User: The target is a Fic family protein from Betaproteobacteria, possibly just one domain of it, and the binder is a 70-residue minibinder.

Target: MRQVSQTGDWNEWCQFFFEAIYWQAVHNLEIAQSIHALYEEMKFIFTQTLSSKHSLAVLDFVFTYPVFRNSRLSELANIPPATANRFTKALLEKGILTLKEEASGRKSALYSFDRMMKLVRV

Starting binder: MSEFEKIFERYLRAQFSVFSGDEEKDEKFIEEYLRKFRRLESNGTLTRESFRSLLSSELRVMIREIIRRS

The two are predicted to dock like this:
Amino acid sequence: MRQVSQTGDWNEWCQFFFEAIYWQAVHNLEIAQSIHALYEEMKFIFTQTLSSKHSLAVLDFVFTYPVFRNSRLSELANIPPATANRFTKALLEKGILTLKEEASGRKSALYSFDRMMKLVRV
Amino acid sequence: MSEFEKIFERYLRAQFSVFSGDEEKDEKFIEEYLRKFRRLESNGTLTRESFRSLLSSELRVMIREIIRRS
């Protein structure tokens, strides 16, 4: 602590330090609760939208990688590329995903799960 | 070890215990953040801004662990 020699400065620092930790703990809990609530909401939506045995795998992938290329979804969720394309298009049309970059050359389309990004952008 | 470092350590352990629970990985993160805190203290650069920045950085790690467990 740079200037702890003054009693007033030390008291203000202590108050700040404990309040910062306290409010950070509250904020962490709020974020965790929001992610859990979003996951439960999306579990229903993904099941209805995709109607596939892969729905939960896609859900878990999208939550783990909320910004992703279609090729990475196919690879990591172990889903055929054509199936992954069908799923991401369905989620895009439903408004769940946002298209950030169109497919170009050797790069697959880049998608964002903006509701999740909004929660974790801190 | 300063009193503030001990309090910060208790905060880190509580948070990782609640939101992660991977003891080996958690110990590495806790050690890293304690090292960062001690450096700020020893360099005289522990300010309101640098501590808030440290907490924000730790939160990003915490969010990844929350997601990994879901």

What is the site like?

Model: It is mostly helical, running from the target's aromatic Trp13, Phe16 and Phe17, past polar Gln24 and Asn28, to nonpolar Ile31, Ile35 and Val120. All structures and binding outcomes here are computed predictions, with nothing measured in an assay.

User: If the binder carries F37N and R60I, does predicted binding get stronger?

Model: No, it weakens sharply. The binder's Phe37, in helix 2, rests on target Phe17, while its Arg60, in helix 3, grazes target Val122. The variant cannot be placed reliably. Losing aromatic packing is a plausible cause, but this round cannot separate the substitutions.

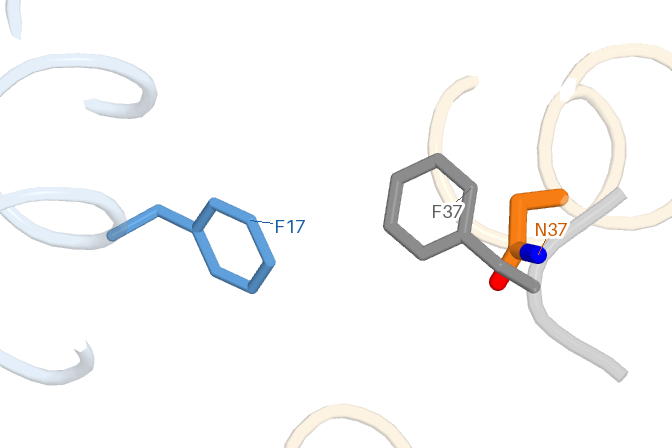
F37N beside target Phe17, with the old side chain gray, the new one orange and the target blue. In every panel, a dashed line is a polar contact in that particular model; the text counts only contacts that most of the models share.

User: How does modelled binding shift, if at all, with E41R and R60W?

Model: It shifts far downward. In the binder, helix 2 position 41 goes from no lasting contact to brushing target Met1, and Trp60 settles on target Val120. Binder Phe19 and Leu59 lose target Leu29 and Val122 respectively, but other packing appears, so the contacts don't explain so large a drop.

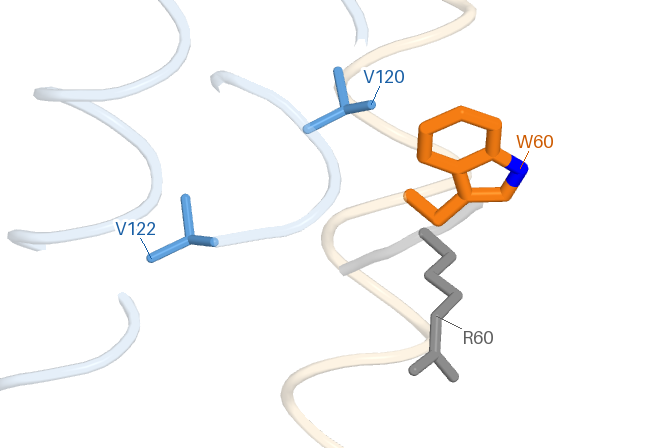
R60W with target Val120 and Val122.

User: Is L59Q predicted to bind worse than the incumbent, still the starting design?

Model: No, better, and it becomes the incumbent. The binder's Leu59, in helix 3, lies against target Asn28, Ile31 and Val122; Gln59 keeps Val122 and trades the others for Gln24. An amide probably suits this partly polar patch better than a hydrocarbon.

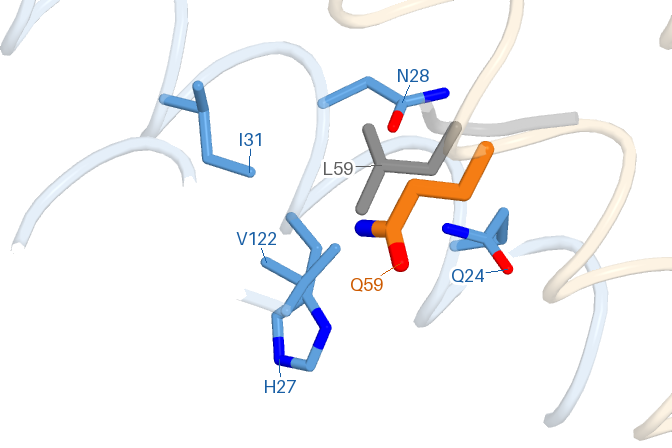
L59Q among target Gln24, His27, Asn28, Ile31 and Val122.

User: Quick check on S56R with M62L: predicted gain, loss or wash?

Model: Gain, and both carry forward. On binder helix 3, position 56 only skims target Gln24 before and after, while Leu62 touches target Asn28 more lightly than methionine does. The benefit may be indirect: binder Gln59 gains a hydrogen bond to target Gln24, and binder Arg60 one to the backbone of target Val122. Neither substitution can be credited alone.

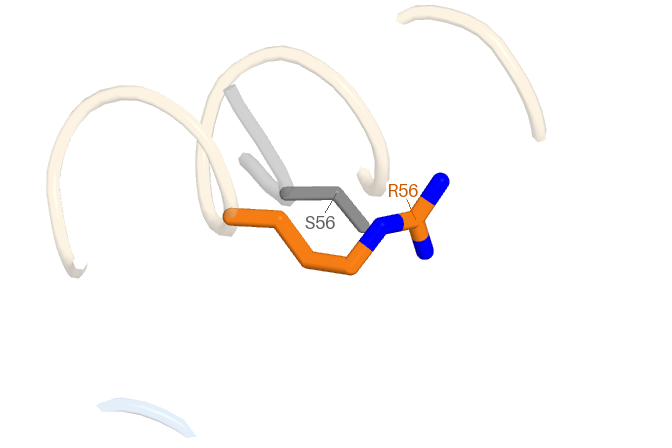
S56R, with no target residue near enough to draw.

User: Is N43S with I67L predicted to be better, worse or the same?

Model: Worse. Binder position 43, in helix 2, stays clear of the target. In helix 3, Leu67 keeps isoleucine's contacts with target Ile35 and Met116, adds Phe63 and hydrogen-bonds through its backbone to Thr64. However, the binder's Gln59 and Arg60 lose their bonds to target Gln24 and Val122, which may outweigh that.

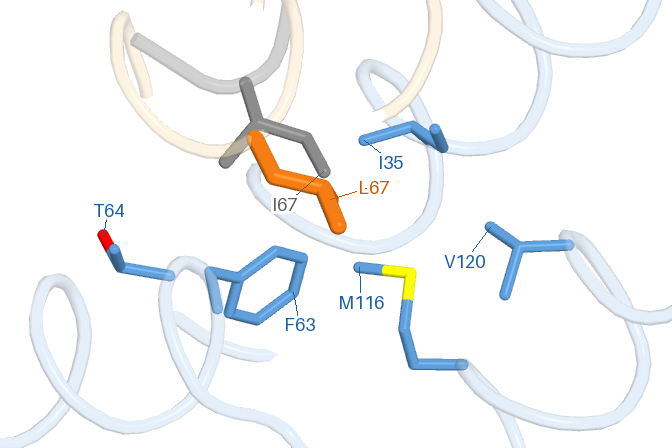
I67L with target Ile35, Phe63, Thr64, Met116 and Val120.

User: Would E41L with R52F strengthen predicted binding?

Model: No, it weakens greatly, leaving no dependable pose. The binder's Glu41 has no regular target partner, while its Arg52, in helix 3, lies on target Phe16. Arginine can pair well with an aromatic face, but either substitution could be responsible.

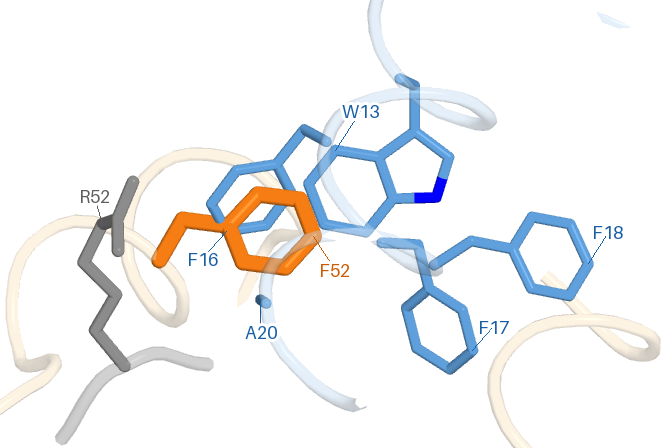
R52F laid onto the earlier design's pose, near target Trp13, Phe16, Phe17, Phe18 and Ala20.

User: Does I66Y shift the prediction?

Model: Not appreciably, so the incumbent stays. Near the end of binder helix 3, tyrosine covers target Ala32 and Ile35 just as isoleucine does, suggesting room for a ring. Binder Gln59 moves from target Gln24 toward Asn28, losing its Gln24 hydrogen bond without evident cost.

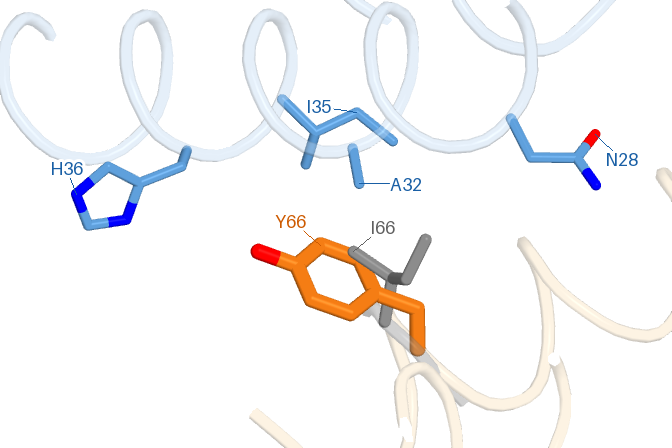
I66Y with target Asn28, Ala32, Ile35 and His36.

User: Is F8I modelled as worse than the incumbent?

Model: Yes, far worse. The binder's Phe8, in helix 1, only grazes target Phe17 and Ile21, yet with isoleucine the complex becomes uncertain. Such light contact doesn't explain that; the ring may support the binder's own fold.

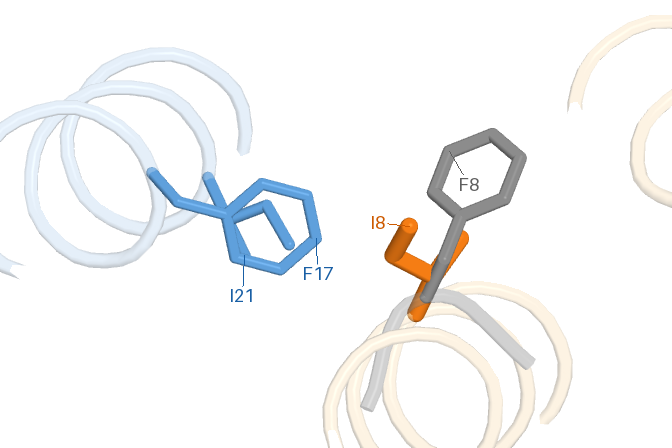
F8I laid onto the earlier design's pose, beside target Phe17 and Ile21.

User: F51G with L55Y: gain, loss or wash in the prediction?

Model: A large loss, with no trustworthy placement. On binder helix 3, Phe51 fits against target Phe16, Phe17, Ala20 and Ile21, and Leu55 against Ala20 and Gln24. Glycine could leave a cavity and loosen the helix, while tyrosine could crowd the interface. Their effects aren't separated.

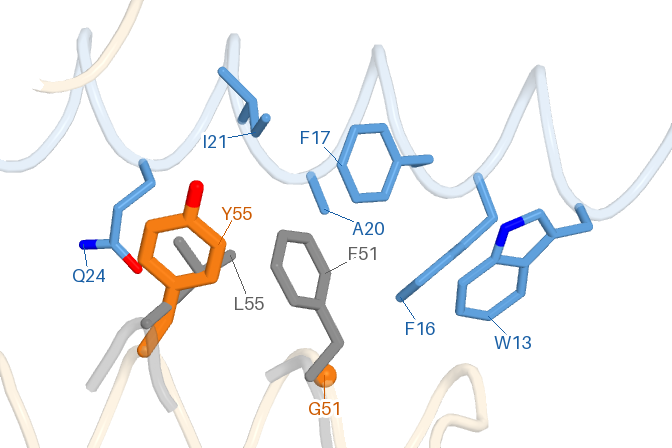
L55Y and F51G laid onto the earlier design's pose, with target Trp13, Phe16, Phe17, Ala20, Ile21 and Gln24.

User: Is F37V expected to bind better, worse or the same?

Model: Much worse, and the pose is unresolved. This time the binder's Phe37, which meets target Phe17, changes alone. Valine is nonpolar but short, so, like asparagine, it probably cannot fill the ring's place.

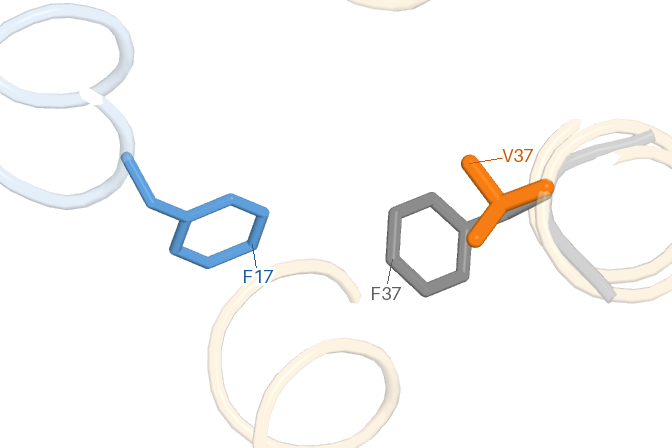
F37V laid onto the earlier design's pose, beside target Phe17.

User: If the binder carries I7Y and L46W, does modelled binding strengthen?

Model: No, it falls steeply. Binder position 7, in helix 1, still meets target Phe17 and Phe18, and loop position 46 still meets Trp13. Farther away, binder Arg60 and Ile63 lose their hold on target Val122. The added bulk may nudge the binder out of position.

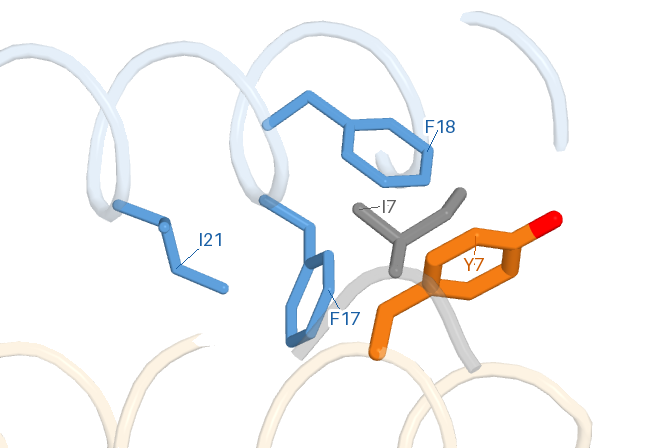
I7Y with target Phe17, Phe18 and Ile21.

User: Which way does F8D move predicted binding, if at all?

Model: Far downward, with no reliable arrangement of the chains. Aspartate removes the binder's ring near target Phe17 and Ile21 and brings charge into oily surroundings. Since isoleucine also fares badly, the missing ring is the likelier common cause.

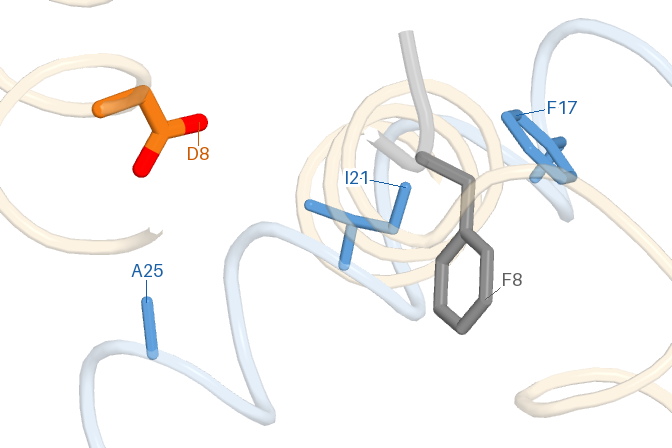
F8D laid onto the earlier design's pose, near target Phe17, Ile21 and Ala25.

User: Does F19Q come out worse than the incumbent?

Model: Yes, predicted binding is worse. The binder's Phe19, in helix 1, covers target Asn28, Leu29 and Ala32, whereas glutamine makes no lasting contact. Binder Gln59 also loses target Gln24. This patch seems to favor a broad nonpolar side chain.

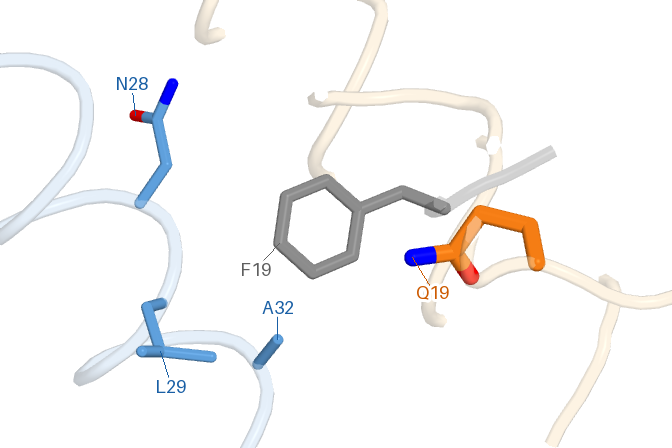
F19Q with target Asn28, Leu29 and Ala32.

User: And F51M: a computed gain, loss or wash?

Model: A wash, so it is not kept. Binder Met51 retains target Phe16 and Phe17 but gives up Ala20 and Ile21, while binder Phe8 closes in on Ile21. A flexible hydrophobic side chain apparently suffices here.

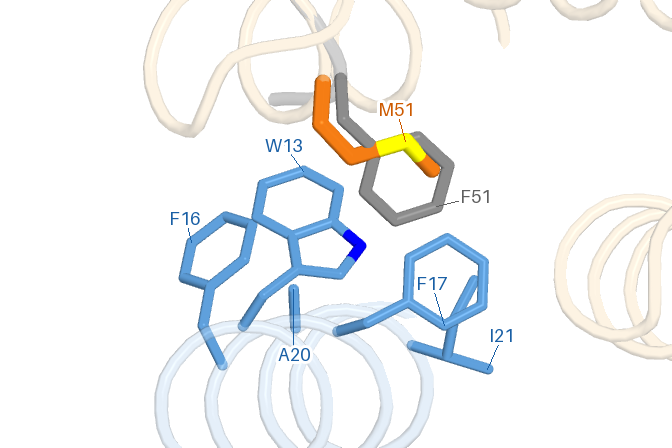
F51M among target Trp13, Phe16, Phe17, Ala20 and Ile21.

User: Is F8Y with L62Y better, worse or the same in the prediction?

Model: Worse. Binder Tyr8 grazes target Phe17 and Ile21 as phenylalanine does. Binder Tyr62 goes beyond leucine's light touch to press on target Asn28 and Ala32, while binder Phe19 loses Asn28 and Leu29. The rings at 19 and 62 may compete, though Tyr8 could also contribute.

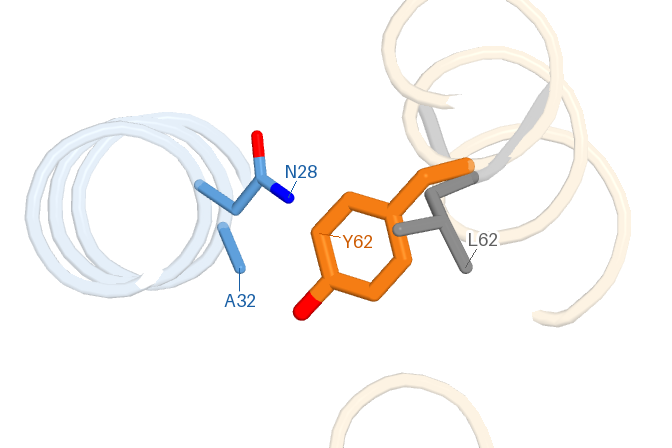
L62Y with target Asn28 and Ala32.

User: Would Q59S make predicted binding stronger?

Model: No, weaker. The incumbent's Gln59 hydrogen-bonds to target Gln24, His27 and Asn28 and touches Val122. Serine keeps Gln24 and Asn28 but misses His27 and Val122, and binder Arg60 and Ile63 lose Val122 too. With leucine also trailing glutamine, both length and polarity seem to matter.

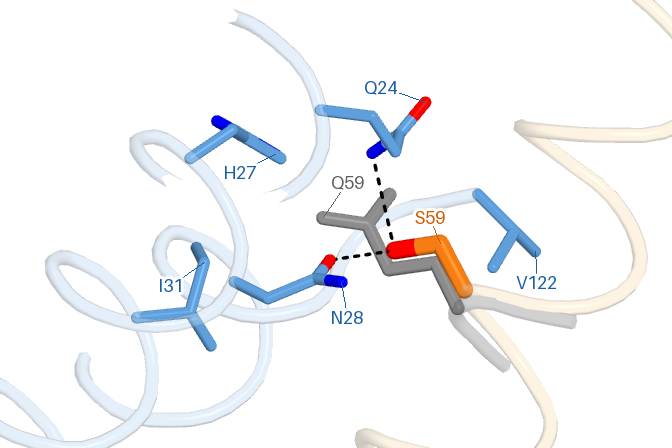
Q59S among target Gln24, His27, Asn28, Ile31 and Val122.

User: Which design is best overall?

Model: The one carrying S56R, L59Q and M62L. It is predicted to bind far better than the start, with a confidently modelled interface.

Final binder: MSEFEKIFERYLRAQFSVFSGDEEKDEKFIEEYLRKFRRLESNGTLTRESFRSLLRSEQRVLIREIIRRS

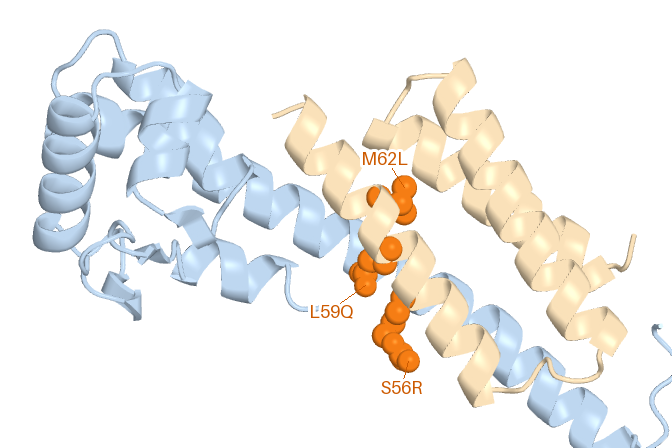
The whole final complex, with the target pale blue, the binder pale orange and side chains that differ from the start as orange spheres.

User: What does this target want from a binder?

Model: The predictions favor nonpolar packing on either side of a polar center. The binder's Phe4, Ile7, Phe37, Leu46, Arg52 and Phe51 cover the target's aromatic end, with methionine tolerated at 51. Its Phe19, Ile63, Ile66 and Ile67 cover the other end, with tyrosine tolerated at 66. Between them, binder Tyr11 and Gln15 hydrogen-bond to target Asn28, position 59 favors glutamine's long polar side chain, and Arg60 bonds to the backbone of target Val122.

The predictions argue against removing the binder's rings at 8, 19 or 37, or shortening Gln59. Extra bulk at 7, 46, 55, 60 or 62, a ring at 52 and glycine at 51 also look risky, though that evidence comes only from paired substitutions.